Q: The target is a rhodanese-related sulfurtransferase from Flavobacteriales.

Target sequence: MKSLSELINDPATHLIDVREPYEVDEVSVDGAENIPMGDVADELEKFKSMEGNIVVFCRSGGRSASVMQFLQQNGVENVTNGGGYADVQAHQK

Starting minibinder sequence: MPSEEVAEMKRVLAELREENDDPNMAVFNLVVYIKRNFDSPKSQKVKRKINEAFDAQEGPYEEVKEYLESL

In silico complex, binder last:
């Protein structure tokens, strides 16, 4: 089982920023794709097509906790809550 | 006097709360509903307030319900 740090630094891991575009414009996380929380339900098939681990994160972890729960309830089980964008950045090597 | 949009958001949140054991999932589904059905400045402010509620604390349902009632 990989630690959060190992997941974040694995090039096969899908890093997903669920913040709004204006937030990402202010501070972006290297290597992350932006899929705002409100779009996640419409992007479910995209998540299902992702091979490998998924780390979702937001400003502080609250939005991404709900995103993780939604994805897991819909059959996307390889999802980890990465917390806030600053936590993710702190792990990046 | 709330706008018809806000009145609808309140009704939908109440229905989602009844449908979801987890109050946070009711709010998550409200955000999805607003995204699909509204495109007004008011709806954008509501979405922003919901995101702030998620960022500030666990259990944003009560904060969001109170905010909508204040409108």
């Amino acid at each position: 089982m990989k630690s959060l740090s190992e997941l974040i630094n694995d090039p096969a891991t899908h890093l997903i920023d669920v913040r709004e575009p204006y937030e990402v414009d202010e501070v972006s996380v290297d290597g992350a794709e932006n899929i705002p929380m409100g779009d996640v339900a419409d992007e479910l098939e995209k998540f299902k097509s992702m091979e490998g681990n998924i780390v979702v994160f937001c400003r502080s972890g609250g939005r991404s906790a709900s995103v993780m729960q939604f994805l897991q309830q819909n059959g996307v089980e390889n999802v980890t809550n990465g917390g806030g964008y600053a936590d993710v950045q702190a792990h990046q090597k | 006097m709330p706008s018809e949009e806000v009145a609808e958001m309140k009704r939908v949140l109440a229905e989602l709360r009844e449908e979801n054991d987890d109050p946070n999932m009711a709010v998550f589904n409200l955000v999805v509903y607003i995204k699909r059905n509204f495109d007004s400045p008011k709806s954008q402010k509501v979405k922003r307030k919901i995101n702030e509620a998620f960022d500030a604390q666990e259990g944003p349902y009560e904060e969001v319900k109170e905010y909508l009632e204040s409108l």

A: All structures and outcomes here come from computation, not experimental measurement.

Q: Does the variant with K to T at binder position 35 hold on to the target more tightly?

A: Yes, its predicted grip tightens. K35, on the binder's second helix, forms a salt bridge with target D39, whereas T35 rests against target G38. Glycine leaves the backbone exposed, so a compact side chain may fit there better than a long lysine. The replacement carries forward.

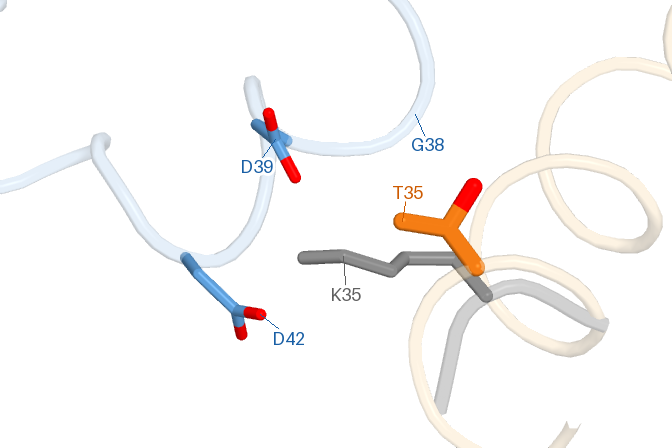
K to T at position 35, with the old side chain gray, the new one orange, and target G38, D39 and D42 blue. Dashes in these pictures mark polar contacts in a single prediction; the description keeps to bonds found in a majority of the models.

Q: What do R to Y at position 36 and F to W at position 54 together do to complex formation?

A: It is predicted to be strongly disfavoured relative to the best design so far. Binder Y36 touches target D42 but cannot keep arginine's salt bridge. On the third helix, W54 meets the same target residues as phenylalanine: M37, G62, R63 and S66. Elsewhere, binder D22 loses its hydrogen bond to target Q69. Lost charge pairing or added bulk could be responsible, and neither replacement stays.

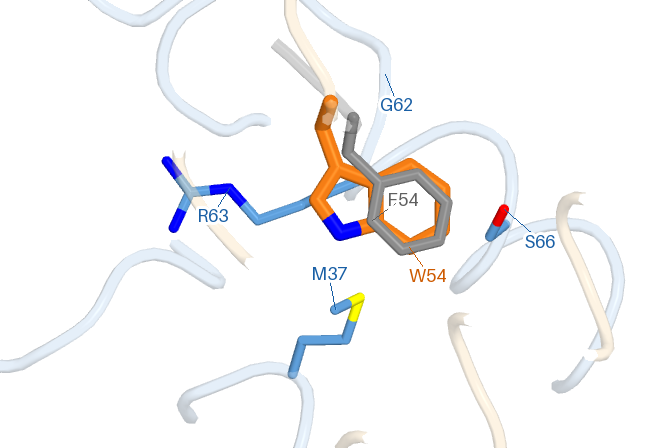
F to W at position 54, beside target M37, G62, R63 and S66.

Q: What's R to H at position 36 likely to do to binding?

A: Likely diminish it, according to the prediction. Histidine touches target D42 and hydrogen-bonds to it, but the salt bridge disappears. Since histidine is mostly uncharged, this suggests that the acidic site prefers a positive partner. The binder keeps R36.

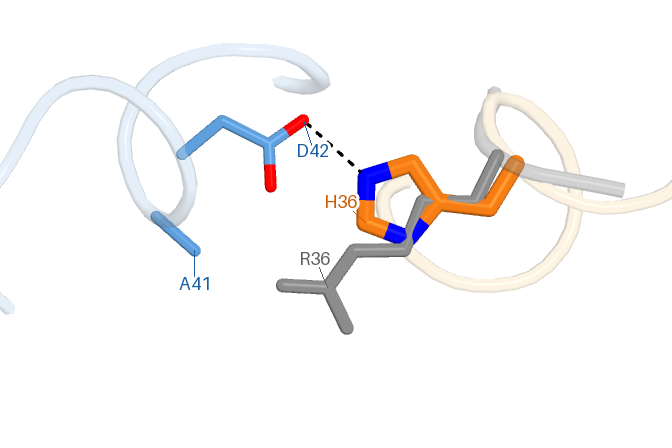
R to H at position 36, beside target A41 and D42.

Q: Before I put N to Y at position 29 on the order sheet, does it hurt binding?

A: No, it is predicted to help. N29, on the binder's second helix, has no steady partner, while Y29 reaches target F70. Bringing the aromatic rings together plausibly buries more nonpolar surface. This variant becomes the best design so far.

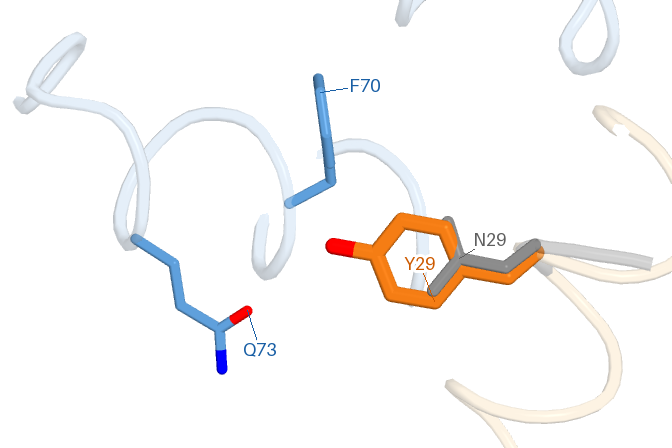
N to Y at position 29, near target F70 and Q73.

Q: Does F to S at position 54 improve binding, or is it a liability?

A: Neither; it is predicted to be about neutral. Serine gives up the ring's contacts with target M37 and S66 and only grazes G62 and R63, while binder R48 gains contact with target Y22. The contacts don't readily explain why losing the ring costs so little. The binder retains F54.

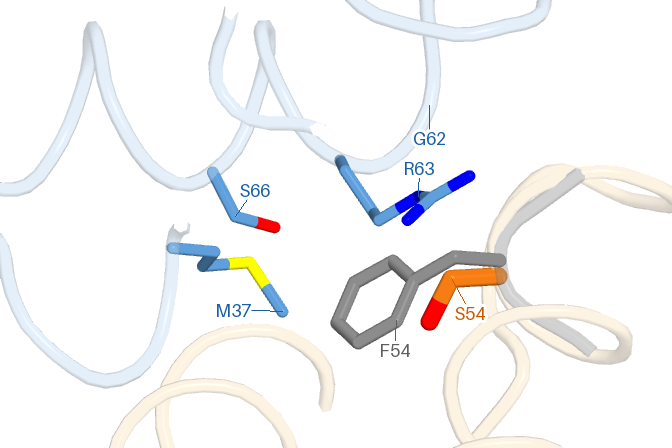
F to S at position 54, with target M37, G62, R63 and S66.

Q: Would F to Y at position 54 with E to R at position 63 count as affinity maturation?

A: Yes, computed affinity rises. Binder Y54 preserves the ring's contacts, and its hydroxyl adds a hydrogen bond to target S66. Next door, binder D55 gains a salt bridge with target R59. Binder position 63, on the fourth helix, has no steady target contact before or after. The new polar contacts may help, but neither replacement is isolated. Both carry forward.

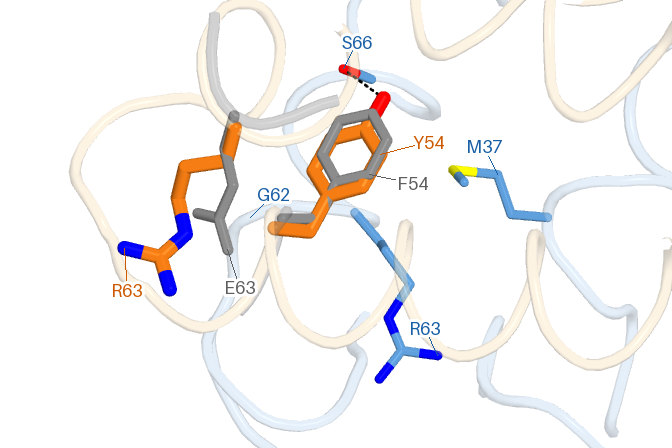
F to Y at position 54 and E to R at position 63, with target M37, G62, R63 and S66.

Q: Does Q to K at position 44 give a tighter hold on the target?

A: Seemingly not; the modelled grip stays similar. Neither side chain makes lasting contact with the target from this third-helix position, so the added charge appears to have no partner. The binder keeps Q44.

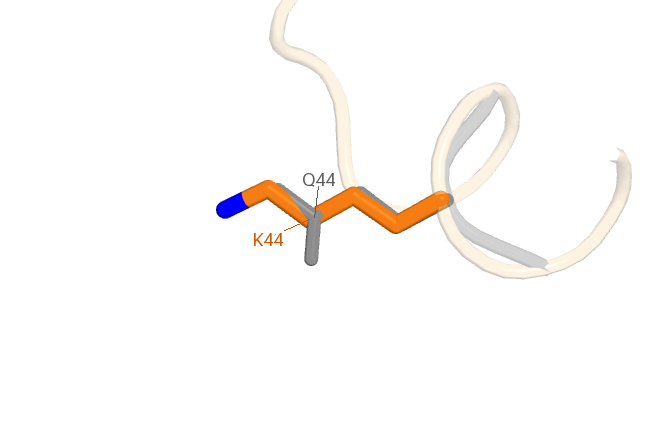
Q to K at position 44, with no target residue close enough to be drawn.

Q: How does complex formation respond to T to N at position 35 plus N to Y at position 51?

A: It is predicted to be largely unaffected. Binder N35 still lies against target G38 and adds hydrogen bonds to that residue's backbone and to target D39. On the third helix, Y51 keeps asparagine's contact with target R63, reaches M37 and hydrogen-bonds to E20. These bonds may merely repay the cost of displacing water. Neither replacement is kept.

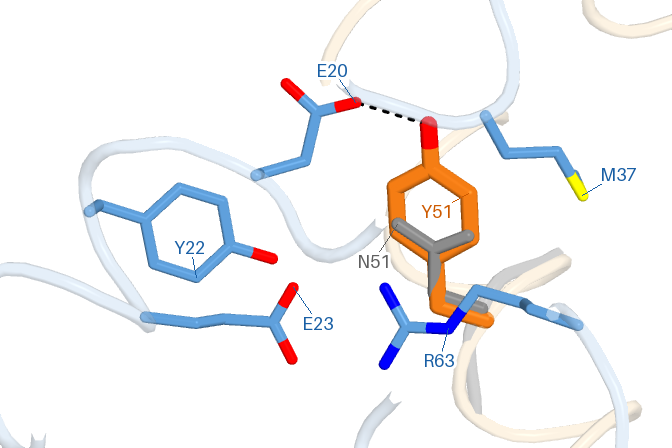
N to Y at position 51, among target E20, Y22, E23, M37 and R63.

Q: What are M to N at position 25 and Y to T at position 54 likely to do to binding?

A: They are expected to diminish it. M25, on the binder's second helix, lies across target S66, Q69 and F70; asparagine instead hydrogen-bonds to Q69 and Q73. Binder T54 still touches target G62 and R63 but loses M37 and S66. Serine's earlier tolerance at position 54 points toward the lost methionine packing as the cause, though only by inference. The pair is dropped.

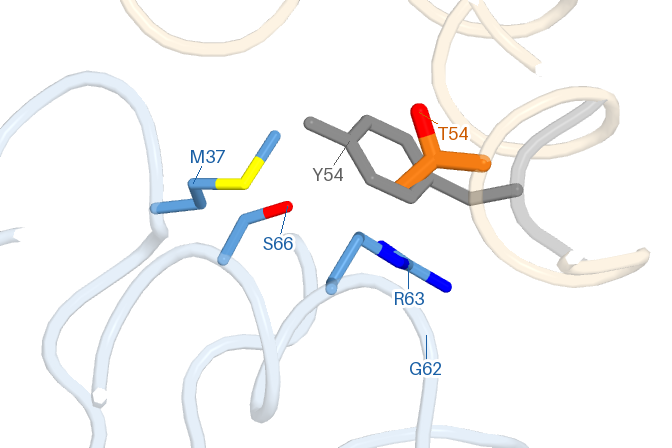
Y to T at position 54, beside target M37, G62, R63 and S66.

Q: Is D to E at position 55 an improvement or a liability?

A: Neither; predicted binding is about the same. D55, on the binder's third helix, forms salt bridges with target R59 and R63 and a hydrogen bond with S60, but sits near the target's negative E23. Glutamate keeps only a hydrogen bond to S60. Less repulsion may offset the lost attraction. D55 stays.

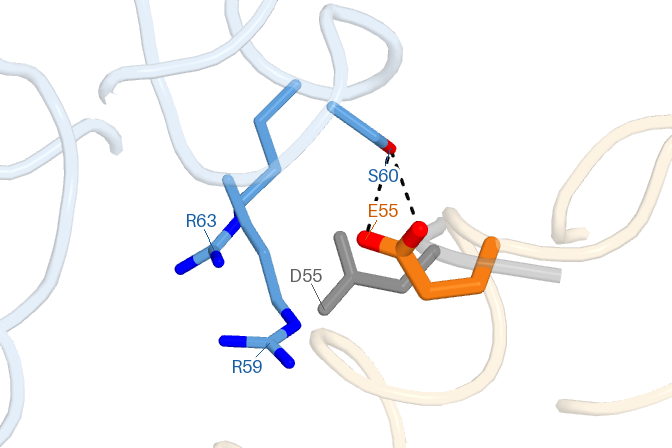
D to E at position 55, near target R59, S60 and R63.

Q: Would M to G at position 1, Y to F at position 54 and P to V at position 60 together mature affinity?

A: Yes, predicted affinity improves. Binder F54 keeps the ring against target M37, G62 and R63 but loses tyrosine's contact and hydrogen bond with S66, while binder Q57 gains contact with target G62. Position 1, in a loop, and position 60, on the fourth helix, have no steady target contact either way. The contacts leave the gain unexplained, though they suggest the hydroxyl is dispensable. All three replacements enter the best design so far.

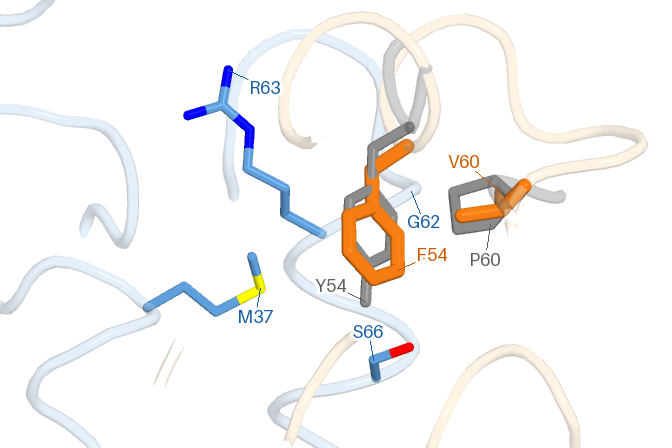
Y to F at position 54 and P to V at position 60, with target M37, G62, R63 and S66.

Q: Predict the effect on complex formation of M to Q at position 25, F to T at position 28 and D to M at position 55.

A: It is predicted to be heavily disfavoured. Beforehand, binder M25 and F28 together cover target M37, S66, V67, Q69 and F70, while binder D55 pairs with target R59 and R63. The variant cannot be placed reliably on the target, so its contacts are unknown. Putting polar side chains over a largely hydrophobic patch is a plausible cause, but the lost charge could also matter. None is retained.

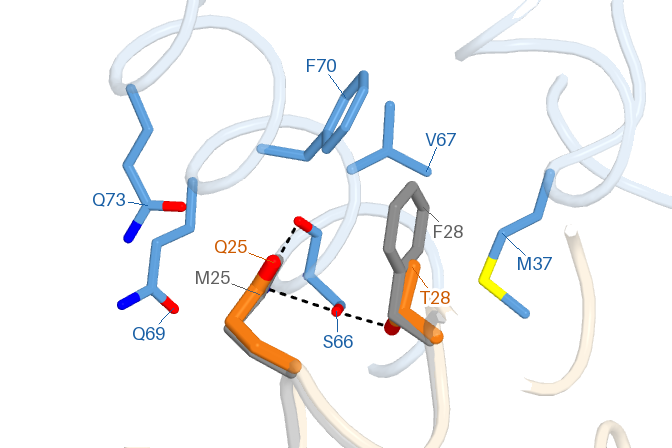
M to Q at position 25 and F to T at position 28, with target M37, S66, V67, Q69, F70 and Q73.

Q: Before I order D to E at position 22, does it hurt binding?

A: No, it's essentially neutral in the prediction. Either acid hydrogen-bonds to target Q69 from this binder loop, which presumably accommodates the extra length. The binder keeps D22.

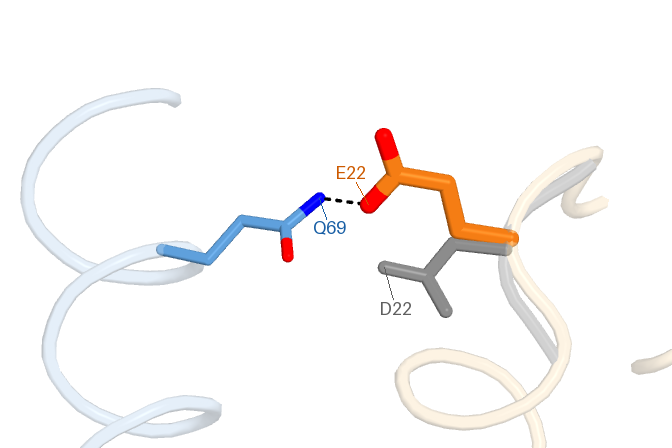
D to E at position 22, beside target Q69.

Q: Does N to S at position 51 improve binding, or is it a liability?

A: Neither; computed binding hardly moves. Serine maintains asparagine's contact with target R63 and adds a hydrogen bond to it. Tyrosine is also tolerated here in a paired variant, so the position looks permissive. Binder N51 stays.

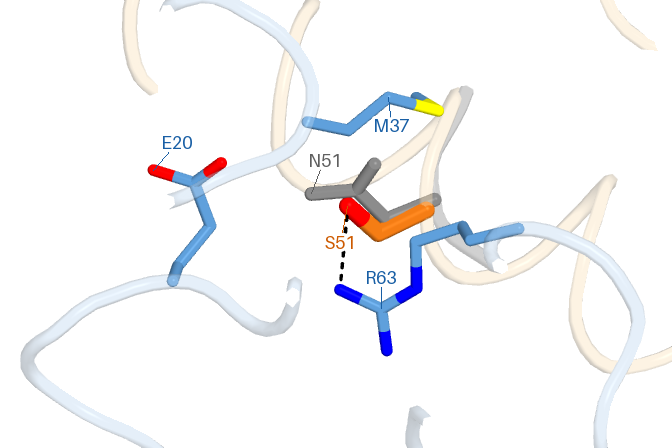
N to S at position 51, near target E20, M37 and R63.

Q: Would R to L at position 48 be considered affinity-maturing?

A: No, predicted affinity stays flat. Both side chains lean against target Y22 from the binder's third helix. That contact probably relies on their hydrocarbon portions more than on charge. R48 remains in the binder.

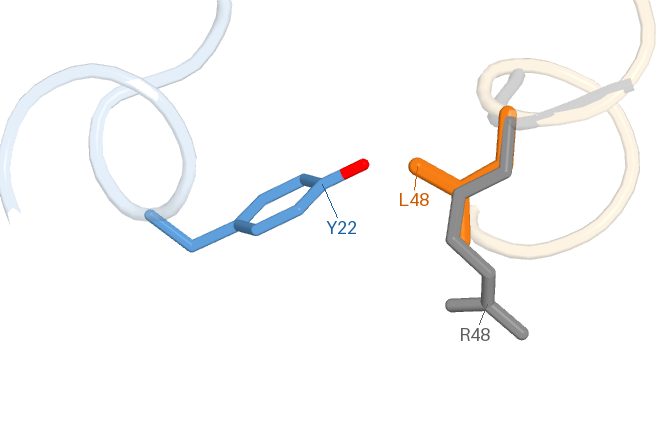
R to L at position 48, beside target Y22.

Q: Does the variant with V to A at position 31, Y to F at position 33 and D to N at position 39 hold on more tightly?

A: Seemingly not; its predicted grip is similar. Binder V31 sits against target M37, whereas the smaller alanine only brushes M37 and G38, suggesting that this second-helix contact contributes little. Binder positions 33, in the same helix, and 39, in a loop, have no steady target partner before or after. The best design so far is unchanged.

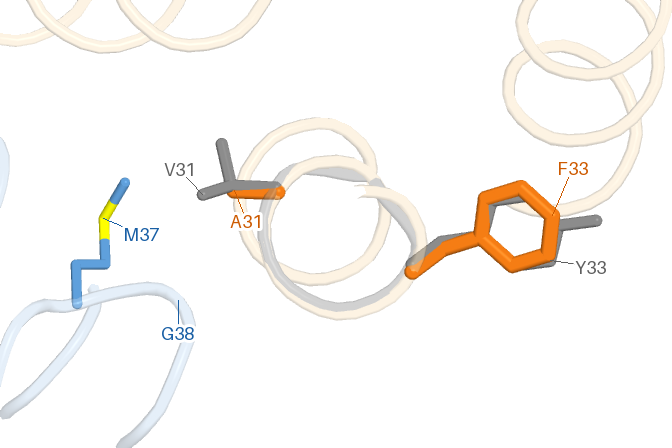
V to A at position 31 and Y to F at position 33, with target M37 and G38.

Q: What happens to complex formation with T to I at position 35, K to I at position 47 and F to Q at position 54?

A: It is predicted to be disfavoured. Binder I35 meets target G38 as threonine does. On the third helix, I47 loses lysine's glancing contact with target E20, and Q54 keeps target M37 and R63 but loses G62. No single cause stands out, especially as serine is tolerated at position 54. These replacements are left behind.

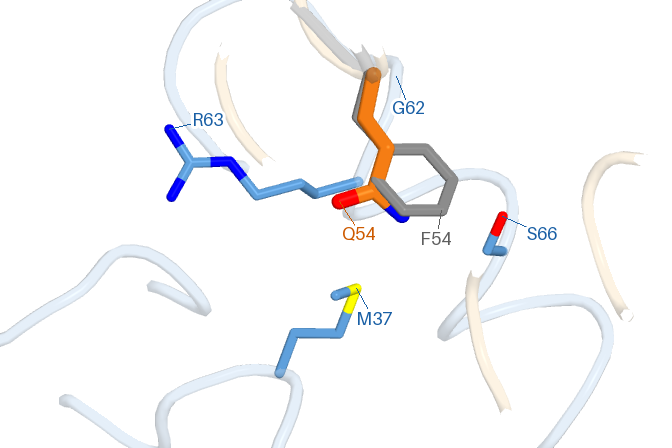
F to Q at position 54, beside target M37, G62, R63 and S66.

Q: What's T to V at position 35 likely to do to binding?

A: Likely very little, as modelled. Valine resembles threonine in shape and also rests on target G38, suggesting that compact size matters more than the hydroxyl. Binder K47 gains a salt bridge with target E20 without evident benefit. The binder keeps T35.

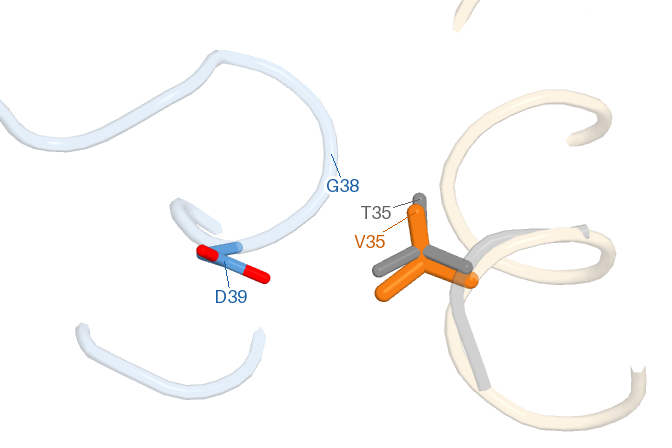
T to V at position 35, near target G38 and D39.

Q: Which design is best overall?

A: It combines M to G at position 1, N to Y at position 29, K to T at position 35, P to V at position 60 and E to R at position 63. Its predicted binding is far better than the starting design's, and its interface is modelled with confidence.

Its sequence is: GPSEEVAEMKRVLAELREENDDPNMAVFYLVVYITRNFDSPKSQKVKRKINEAFDAQEGVYERVKEYLESL

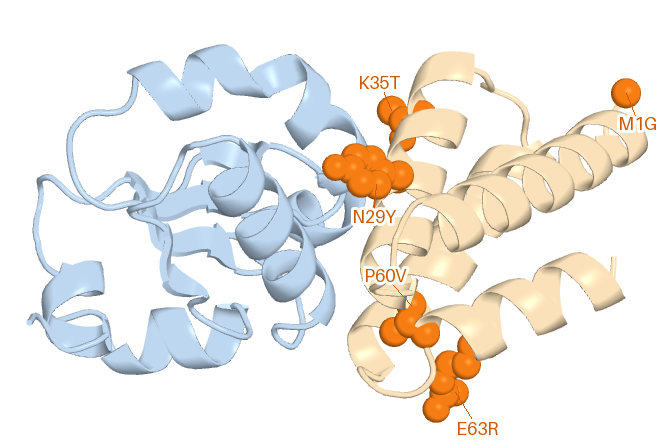
The whole final complex, with the target pale blue, the binder pale orange and side chains that differ from the start as orange spheres.

Q: What does this target want from a binder?

A: The predictions favour hydrophobic and aromatic side chains on the second helix, with binder M25, F28 and Y29 covering the target patch around M37, V67 and F70. Of these, only Y29 has its benefit shown in isolation. They also favour compact threonine or valine at position 35 against target G38, and arginine at position 36 opposite target D42.

On the third helix, the favoured design sets F54 against target M37, G62 and R63, and D55 by target R59 and R63, although serine at 54 and glutamate at 55 each fare about as well. Binder positions 22, 48 and 51 also allow alternatives.

The predictions argue against removing the positive charge at position 36 and, less certainly because those replacements come in groups, against making positions 25 and 28 polar. An extra hydrogen bond alone is no dependable route to stronger predicted binding.